# Reshaping a minibinder against a TNFR-Cys domain protein

The starting design is a helical minibinder of 92 residues that rests against loops of its target, a TNFR-Cys domain-containing protein from Myotis (possibly a single domain of it).

Target: SLQLTLSTSSNLSSEPSAANRSPGSRCGRGEYWSGRRCCQLCPAGHYVEEPCSSPHTRSKCEACDTGTYTGHANRRRSCLPCTTCREDQEMVSDCTPTQDRRCQCKTGEFYCDSESCLEGCHRCTRCPEGKVVLQTCNATADTLC

Starting design: NRQEFYQTIRQGLSRAEFEQLMDLLQDAEEEDDGDSEQAQQRRQRNRQFRQQLEQLYQQFSQRLRNAGGRARQARRQARQEARQILNRFLSQ

A model of the two together, with the target as the first chain:
């Protein structure tokens, strides 16, 4: 019956989360098409300096340079630049080869009470004379007077 | 300039979306030279992606030069349009 046909297509295993996913991918899970052959992806924190020279083998992976990162297994030819915090932000965690820098509004000066404050944080309210601070301003909520 | 452009559109995308956009850009720069119909379709998709992203960059640059007090609007439009371009080409 059809058992033999299924066997001949067995190199189409699991799909990577790549931008160029298509049915019948040339390469199996954890691999990418280098233009010449299937190569293993480089791990997070690395990039592909040179594709593999034999099918299904590891590419020449280099660690990301300072100030750059890759967050997952990849086929990138250079790492991505780390995010730079804006003047109204402070750093929550620094960039590492595997994780981008994370920023938040400067505690006590600015806040963002929505999912996105792309153009800037909101300045914290100062309570008027005669009112007490019920809740201090923090990175996600304004002062409550 | 192009650094400001990529910094701007980066802000409007999730980490995963930005990585997908940069992967599409890398693929468009390192095209497969195969003769198959699939390779030809990839080359056409890559040309369209490059063209739309370049058009967006030119529009962004023009709007920013004319911005005065409208720089926020120009950046907002660029972020929104970059997401639309990404979604268009991820579905292919």
């Amino acid at each position: 019956s059809l058992q033999l046909t299924l066997s001949t297509s067995s190199n189409l295993s699991s799909e990577p989360s790549a931008a160029n996913r298509s049915p019948g991918s040339r390469c199996g899970r954890g691999e990418y098409w280098s233009g010449r052959r299937c190569c293993q992806l480089c791990p997070a924190g690395h990039y592909v300096e040179e594709p593999c020279s034999s099918p299904h083998t590891r590419s020449k992976c280099e660690a990301c340079d300072t100030g750059t990162y890759t967050g997952h297994a990849n086929r990138r030819r250079s790492c991505l630049p780390c995010t730079t915090c804006r003047e109204d932000q402070e750093m929550v965690s620094d960039c590492t080869p595997t994780q981008d820098r994370r920023c938040q509004c400067k505690t006590g000066e600015f806040y963002c009470d929505s999912e996105s404050c792309l153009e800037g944080c909101h300045r914290c309210t100062r309570c008027p004379e005669g009112k007490v601070v019920l809740q201090t301003c923090n990175a996600t909520a304004d002062t409550l007077c | 300039n192009r650094q400001e452009f990529y910094q701007t559109i980066r802000q409007g995308l999730s980490r995963a979306e930005f990585e997908q956009l940069m992967d599409l850009l890398q693929d468009a720069e390192e095209e497969d030279d195969g003769d198959s119909e699939q390779a030809q379709q990839r080359r056409q998709r890559n040309r369209q992606f490059r063209q739309q992203l370049e058009q967006l960059y030119q529009q962004f640059s023009q709007r920013l030069r004319n911005a005065g007090g409208r720089a926020r609007q120009a950046r907002r439009q660029a972020r929104q349009e970059a997401r639309q371009i990404l979604n268009r080409f991820l579905s292919q």

On binder helix 2, E19 and M22 lie against target L80, while D23, D27 and the nearby loop residue E30 form salt bridges with target R76, R75 and R77, respectively. Binder Q26 hydrogen-bonds to the backbone of that arginine stretch. On helix 1, R10 pairs with target D100, and the arginines of helix 4 meet target L118 and E119.

All structures and outcomes here are computed, reflecting predicted interface quality with no experiment behind them. Each round modifies the best design so far, called the reference.

## Round 1

Problem: What does R75->K do on binder helix 4?

Solution: It is predicted to be neutral, and the reference stays. Lysine keeps arginine's packing and salt bridge with target E119, suggesting that either cation serves. The binder shifts, and its R72 leaves target E119.

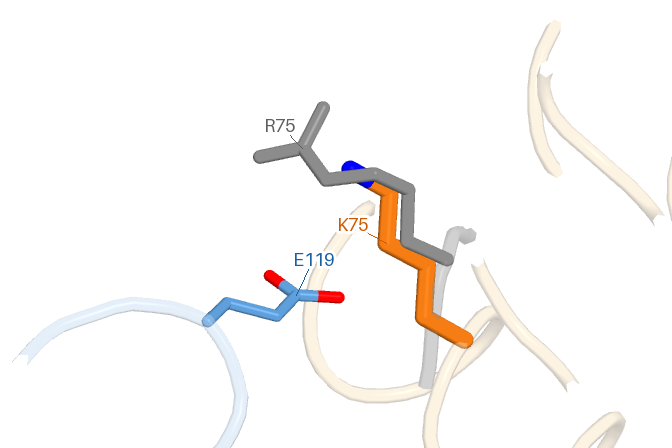
Binder R75->K beside target E119, with the old side chain gray, the new one orange and the target blue. Each close-up shows one of several predicted models, with close polar atoms joined by dashes; the text follows the consensus of the predictions, so the two can differ.

## Round 2

Problem: How does the binder fare with E19->Y on helix 2 plus R72->K and R79->Y on helix 4?

Solution: Predicted affinity is far lower, and the changes are dropped. Binder E19 originally touches target L80, R72 touches target E119, and R79 meets target L118 while pairing with E119. The variant cannot be placed reliably. Losing that salt bridge may matter, but no single change can be blamed.

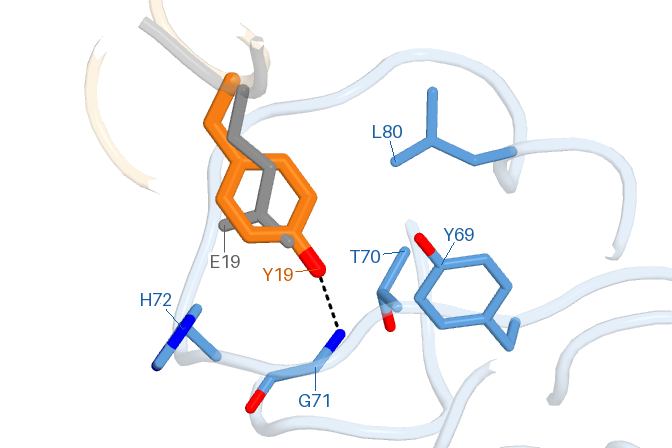
E19->Y with target Y69, H72 and L80.

## Round 3

Problem: What follows from reversing a charge in a binder loop with E30->R?

Solution: Predicted affinity is about the same, so E30 stays. The salt bridge to target R77 gives way to like charges near target R75 and R77. However, the new arginine touches target S34 and hydrogen-bonds to the backbone of target W33, which also bonds to binder D32. Gains and losses plausibly cancel.

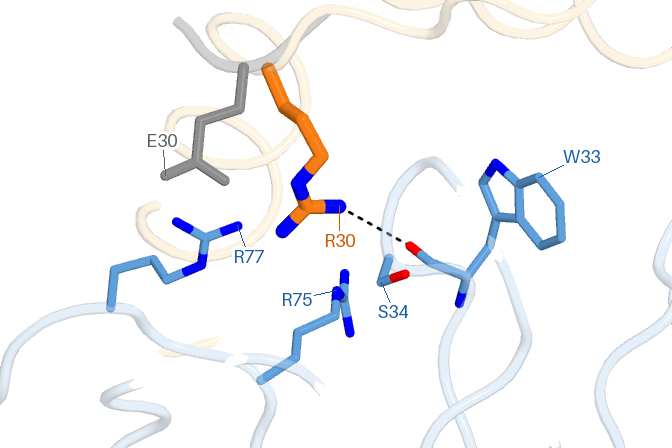
E30->R with target W33, S34, R75 and R77.

## Round 4

Problem: How does an aromatic ring suit binder helix 1, with R10->Y?

Solution: The calculation strongly disfavors it, and R10 remains. Uncharged tyrosine cannot reproduce the salt bridge to target D100, which may be why no dependable complex emerges.

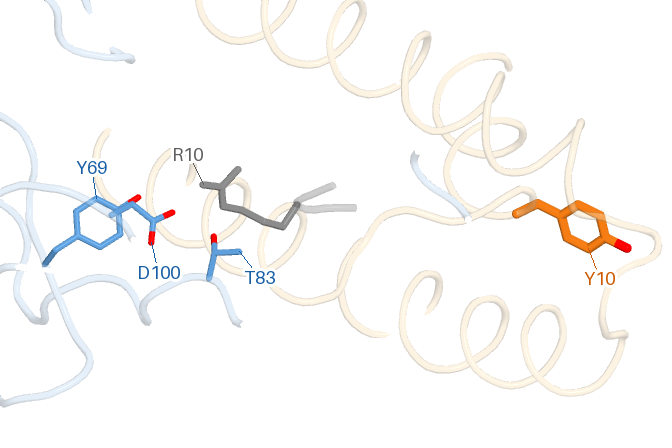
R10->Y laid onto the reference pose, with target Y69, T83 and D100.

## Round 5

Problem: What about the next position along, Q11->V?

Solution: Predicted affinity decreases sharply, and the change is discarded. Glutamine only grazes target L118, yet the variant has no trustworthy placement. The contacts do not explain this, though β-branched valine may weaken the helix.

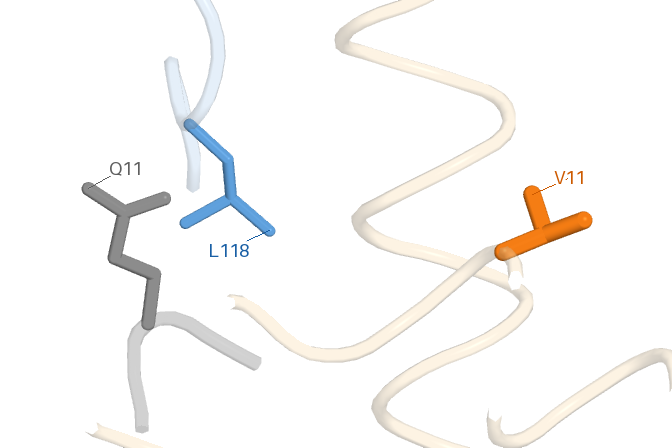
Q11->V laid onto the reference pose, with target L118.

## Round 6

Problem: Does a charge reversal on helix 1, R10->E, help or hurt?

Solution: It is expected to hurt greatly, so the reference stands. An acid replaces the positive partner of target D100, and the model finds no convincing fit. Attraction has probably become repulsion.

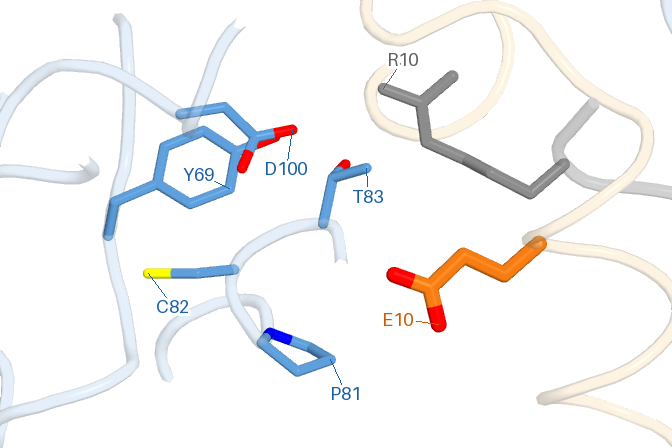
R10->E with target P81, T83 and D100.

## Round 7

Problem: What happens with M22->F on binder helix 2?

Solution: Predicted affinity increases, and this becomes the reference. Methionine touches target L80, whereas phenylalanine spans target R76, S78 and L80, so its broad ring appears to cover the loop better.

As the pose adjusts, binder Q11 reaches target R86, binder E19 pairs with target R76, and binder R76 pairs with target E119. Binder E30 and R75 lose their salt bridges.

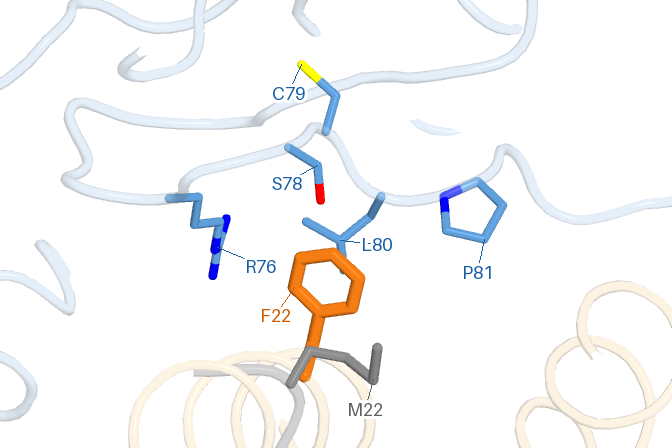
M22->F with target R76, S78 and L80.

## Round 8

Problem: How do R15->S, F22->Y and Q26->E act together on helix 2?

Solution: They are predicted to be deleterious, and none is kept. The binder adopts a different pose. Serine hydrogen-bonds to target D100 but lacks arginine's salt bridge there and its bond to the target R101 backbone. Tyrosine holds target R76 and L80 but loses S78. Glutamate trades backbone bonds at target R75 and R77 for a salt bridge with target R76. Any of these could contribute.

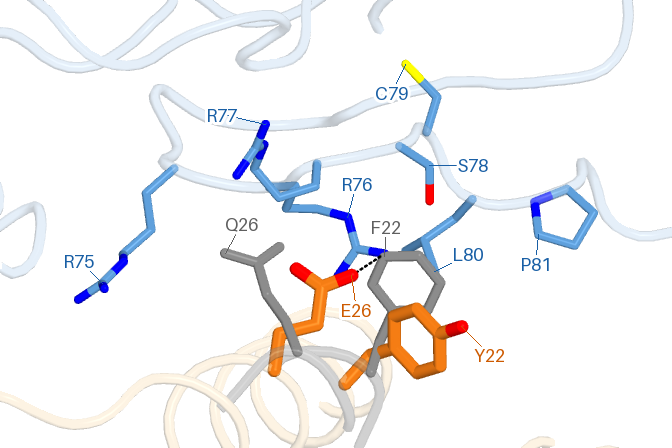
F22->Y and Q26->E with target R75 through P81.

## Round 9

Problem: How does a neutral amide perform on helix 1, with R10->Q?

Solution: Predicted affinity is lower, so arginine stays. In this reference, R10 hydrogen-bonds to target T83, while glutamine rests against T83 and bonds to the target P81 backbone. The cost may lie in the accompanying shift, in which binder E19 loses its bonds to target H72 and R76, and binder F22 slips off target R76.

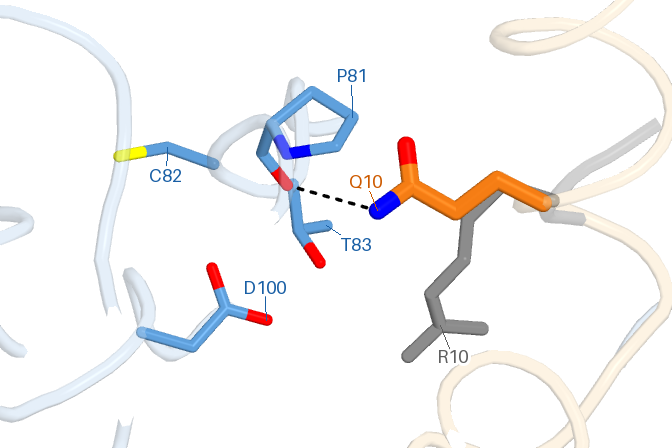
R10->Q with target P81, T83 and D100.

## Round 10

Problem: What comes of lengthening an acid on helix 2 with D27->E?

Solution: The calculation favors it, making it the new reference. Aspartate forms a salt bridge with target R75, which glutamate hardly contacts. Meanwhile the binder shifts, and its E19 settles against target R76. That packing may compensate, but the contacts offer no clear explanation.

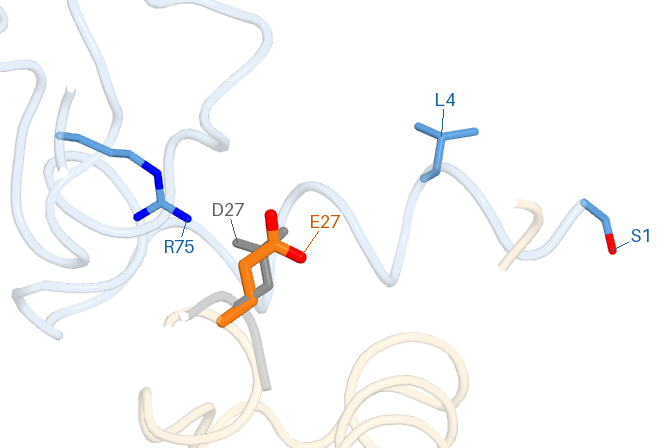
D27->E with target S1, L4 and R75.

## Round 11

Problem: With binder E27 in place, what does R10->Q do?

Solution: Predicted affinity again decreases, and R10 is retained. Here arginine engages both target T83 and D100, and glutamine keeps only T83. Binder F18 and F22 gain target P81, but F18 leaves target L80, and binder Q7 loses its bonds to the backbone of target C82 and T84. Arginine's reach and charge together seem to help seat helix 1.

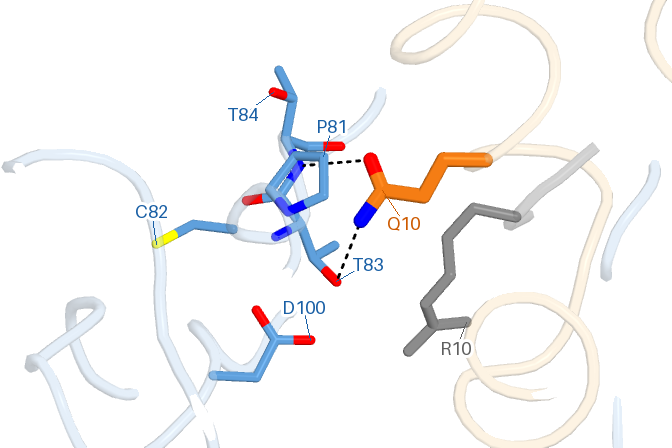
R10->Q with target P81 through T84 and D100.

## Round 12

Problem: What results from F5->M and I9->L on helix 1, combined with E27->D on helix 2?

Solution: The combination is predicted to be beneficial and becomes the reference. Aspartate restores the salt bridge to target R75. Binder positions 5 and 9 make no lasting target contact before or after, so they may act through the binder's own packing.

Binder Y6 and F18 now reach target P81, and binder R72 reaches target G120. Binder Q7 loses its bonds to the target backbone, and Q11 leaves target R86. None of the changes can be credited alone.

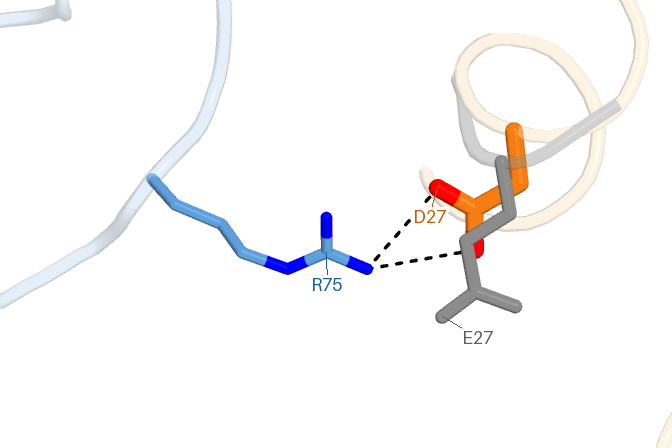
E27->D with target R75.

## Round 13

Problem: What does S14->F do in the loop between binder helices 1 and 2?

Solution: Predicted affinity is much lower, and serine stays. Serine sits against target L118, whereas the phenylalanine variant has no reliable binding mode. The ring may be too bulky for this turn.

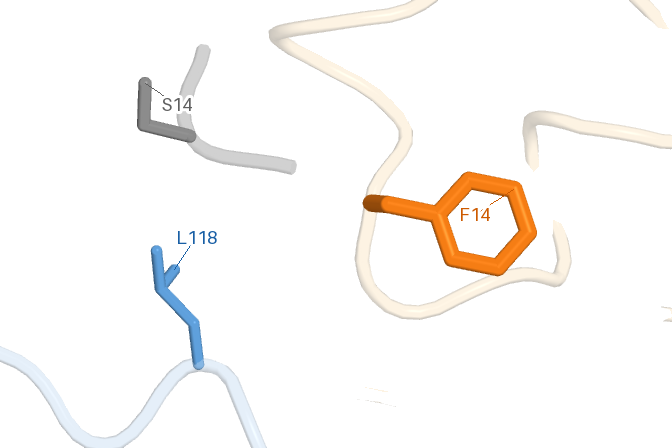
S14->F laid onto the reference pose, with target L118.

## Round 14

Problem: How does the neighboring loop position respond to L13->F?

Solution: This is predicted to be strongly deleterious and is dropped. Leucine just brushes target L118, and phenylalanine finds no steady partner. Binder Q26 loses its bond to the target R75 backbone, binder R75 leaves target R86, and binder R79 replaces binder R76 in pairing with target E119. These distant effects suggest that leucine helps position the helices.

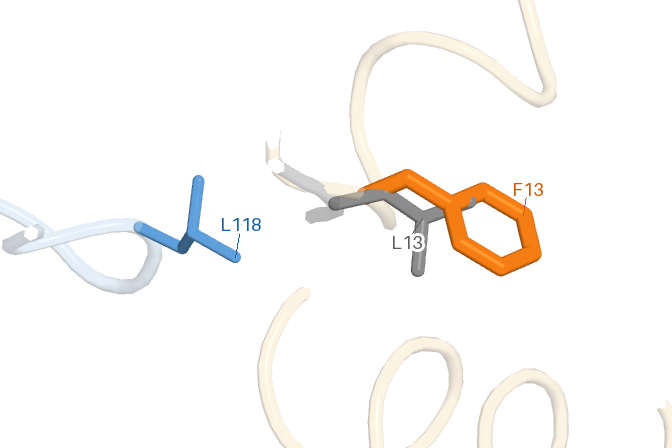
L13->F with target L118.

## Round 15

Problem: And what of a polar residue there, L13->N?

Solution: It too is expected to hurt badly, so leucine remains. No credible complex is found, which leucine's faint contact with target L118 hardly explains. Both replacements fit the idea that this loop depends on leucine's shape and hydrophobicity.

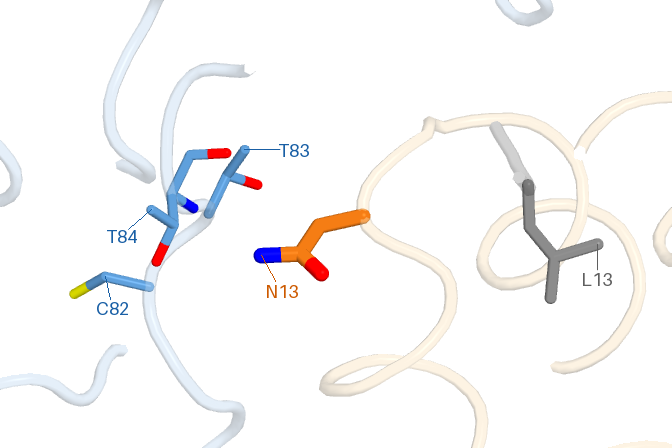
L13->N laid onto the reference pose, with target C82, T83 and T84.

## Round 16

Problem: What is the effect of Q26->R on binder helix 2?

Solution: Predicted affinity decreases steeply, and the reference holds. Glutamine lies against target R76 and R77 and bonds to the backbone of target R75 and R77. The variant's placement is uncertain, plausibly because a longer, positive side chain is repelled by these arginines.

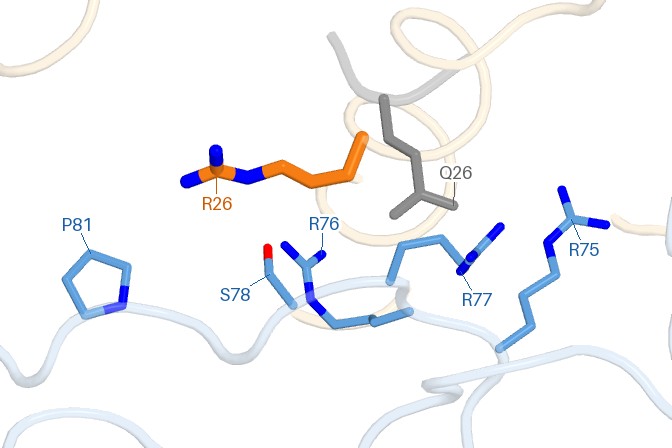
Q26->R with target R75, R76 and R77.

## Round 17

Problem: What does F22->G do on the same helix?

Solution: It is heavily disfavored by the calculation, and F22 stays. The ring covers target R76, C79 and L80 in this reference, and without it no dependable pose appears. Glycine probably leaves a gap and may also loosen the helix.

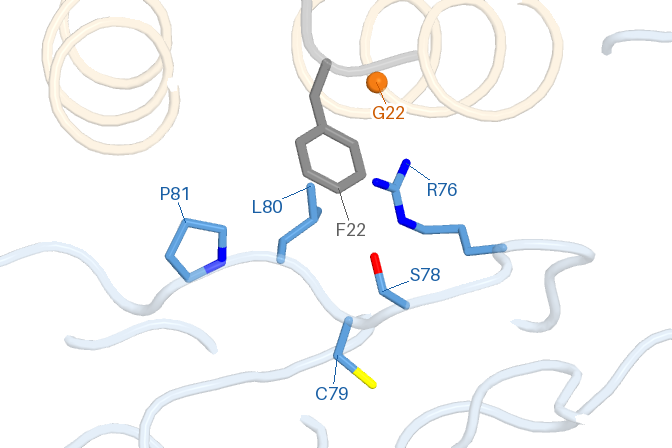
F22->G with target R76, C79 and L80.

## What this target wants

The best design comes from round 12. It carries F5->M, I9->L and M22->F, with position 27 back at aspartate. Its interface is modelled with confidence, and its predicted affinity is far higher than the starting design's.

Final design: NRQEMYQTLRQGLSRAEFEQLFDLLQDAEEEDDGDSEQAQQRRQRNRQFRQQLEQLYQQFSQRLRNAGGRARQARRQARQEARQILNRFLSQ

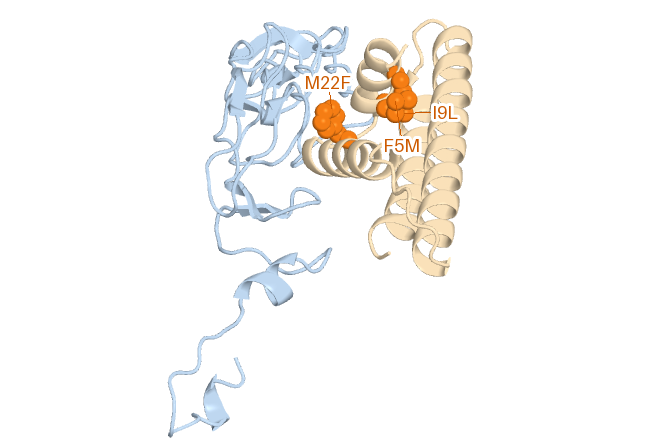
The final complex, with the target pale blue, the binder pale orange and side chains that differ from the start as orange spheres.

On binder helix 2, the predictions favor phenylalanine at 22 against target L80 and its neighbors, with F18 alongside. The amide of Q26 bonds to the backbone of the target's R75 to R77 stretch, while acids at 19, 23 and 27 meet its charges. Aspartate and glutamate at 27 each appear in a favored design.

On helix 1, the predictions favor arginine at 10, facing target T83 and D100, over tyrosine, glutamate or glutamine. Binder R15 also pairs with target D100, and binder M5 and L9 are supported only as a pair. Helix 4 presents positive side chains around target E119, with lysine tolerated at binder position 75 in the starting design.

The calculations argue against removing the side chain at binder position 22, or placing arginine at 26, valine at 11 or a bulky ring at 14. They also favor keeping L13, a reminder that a residue can matter while making almost no contact with the target.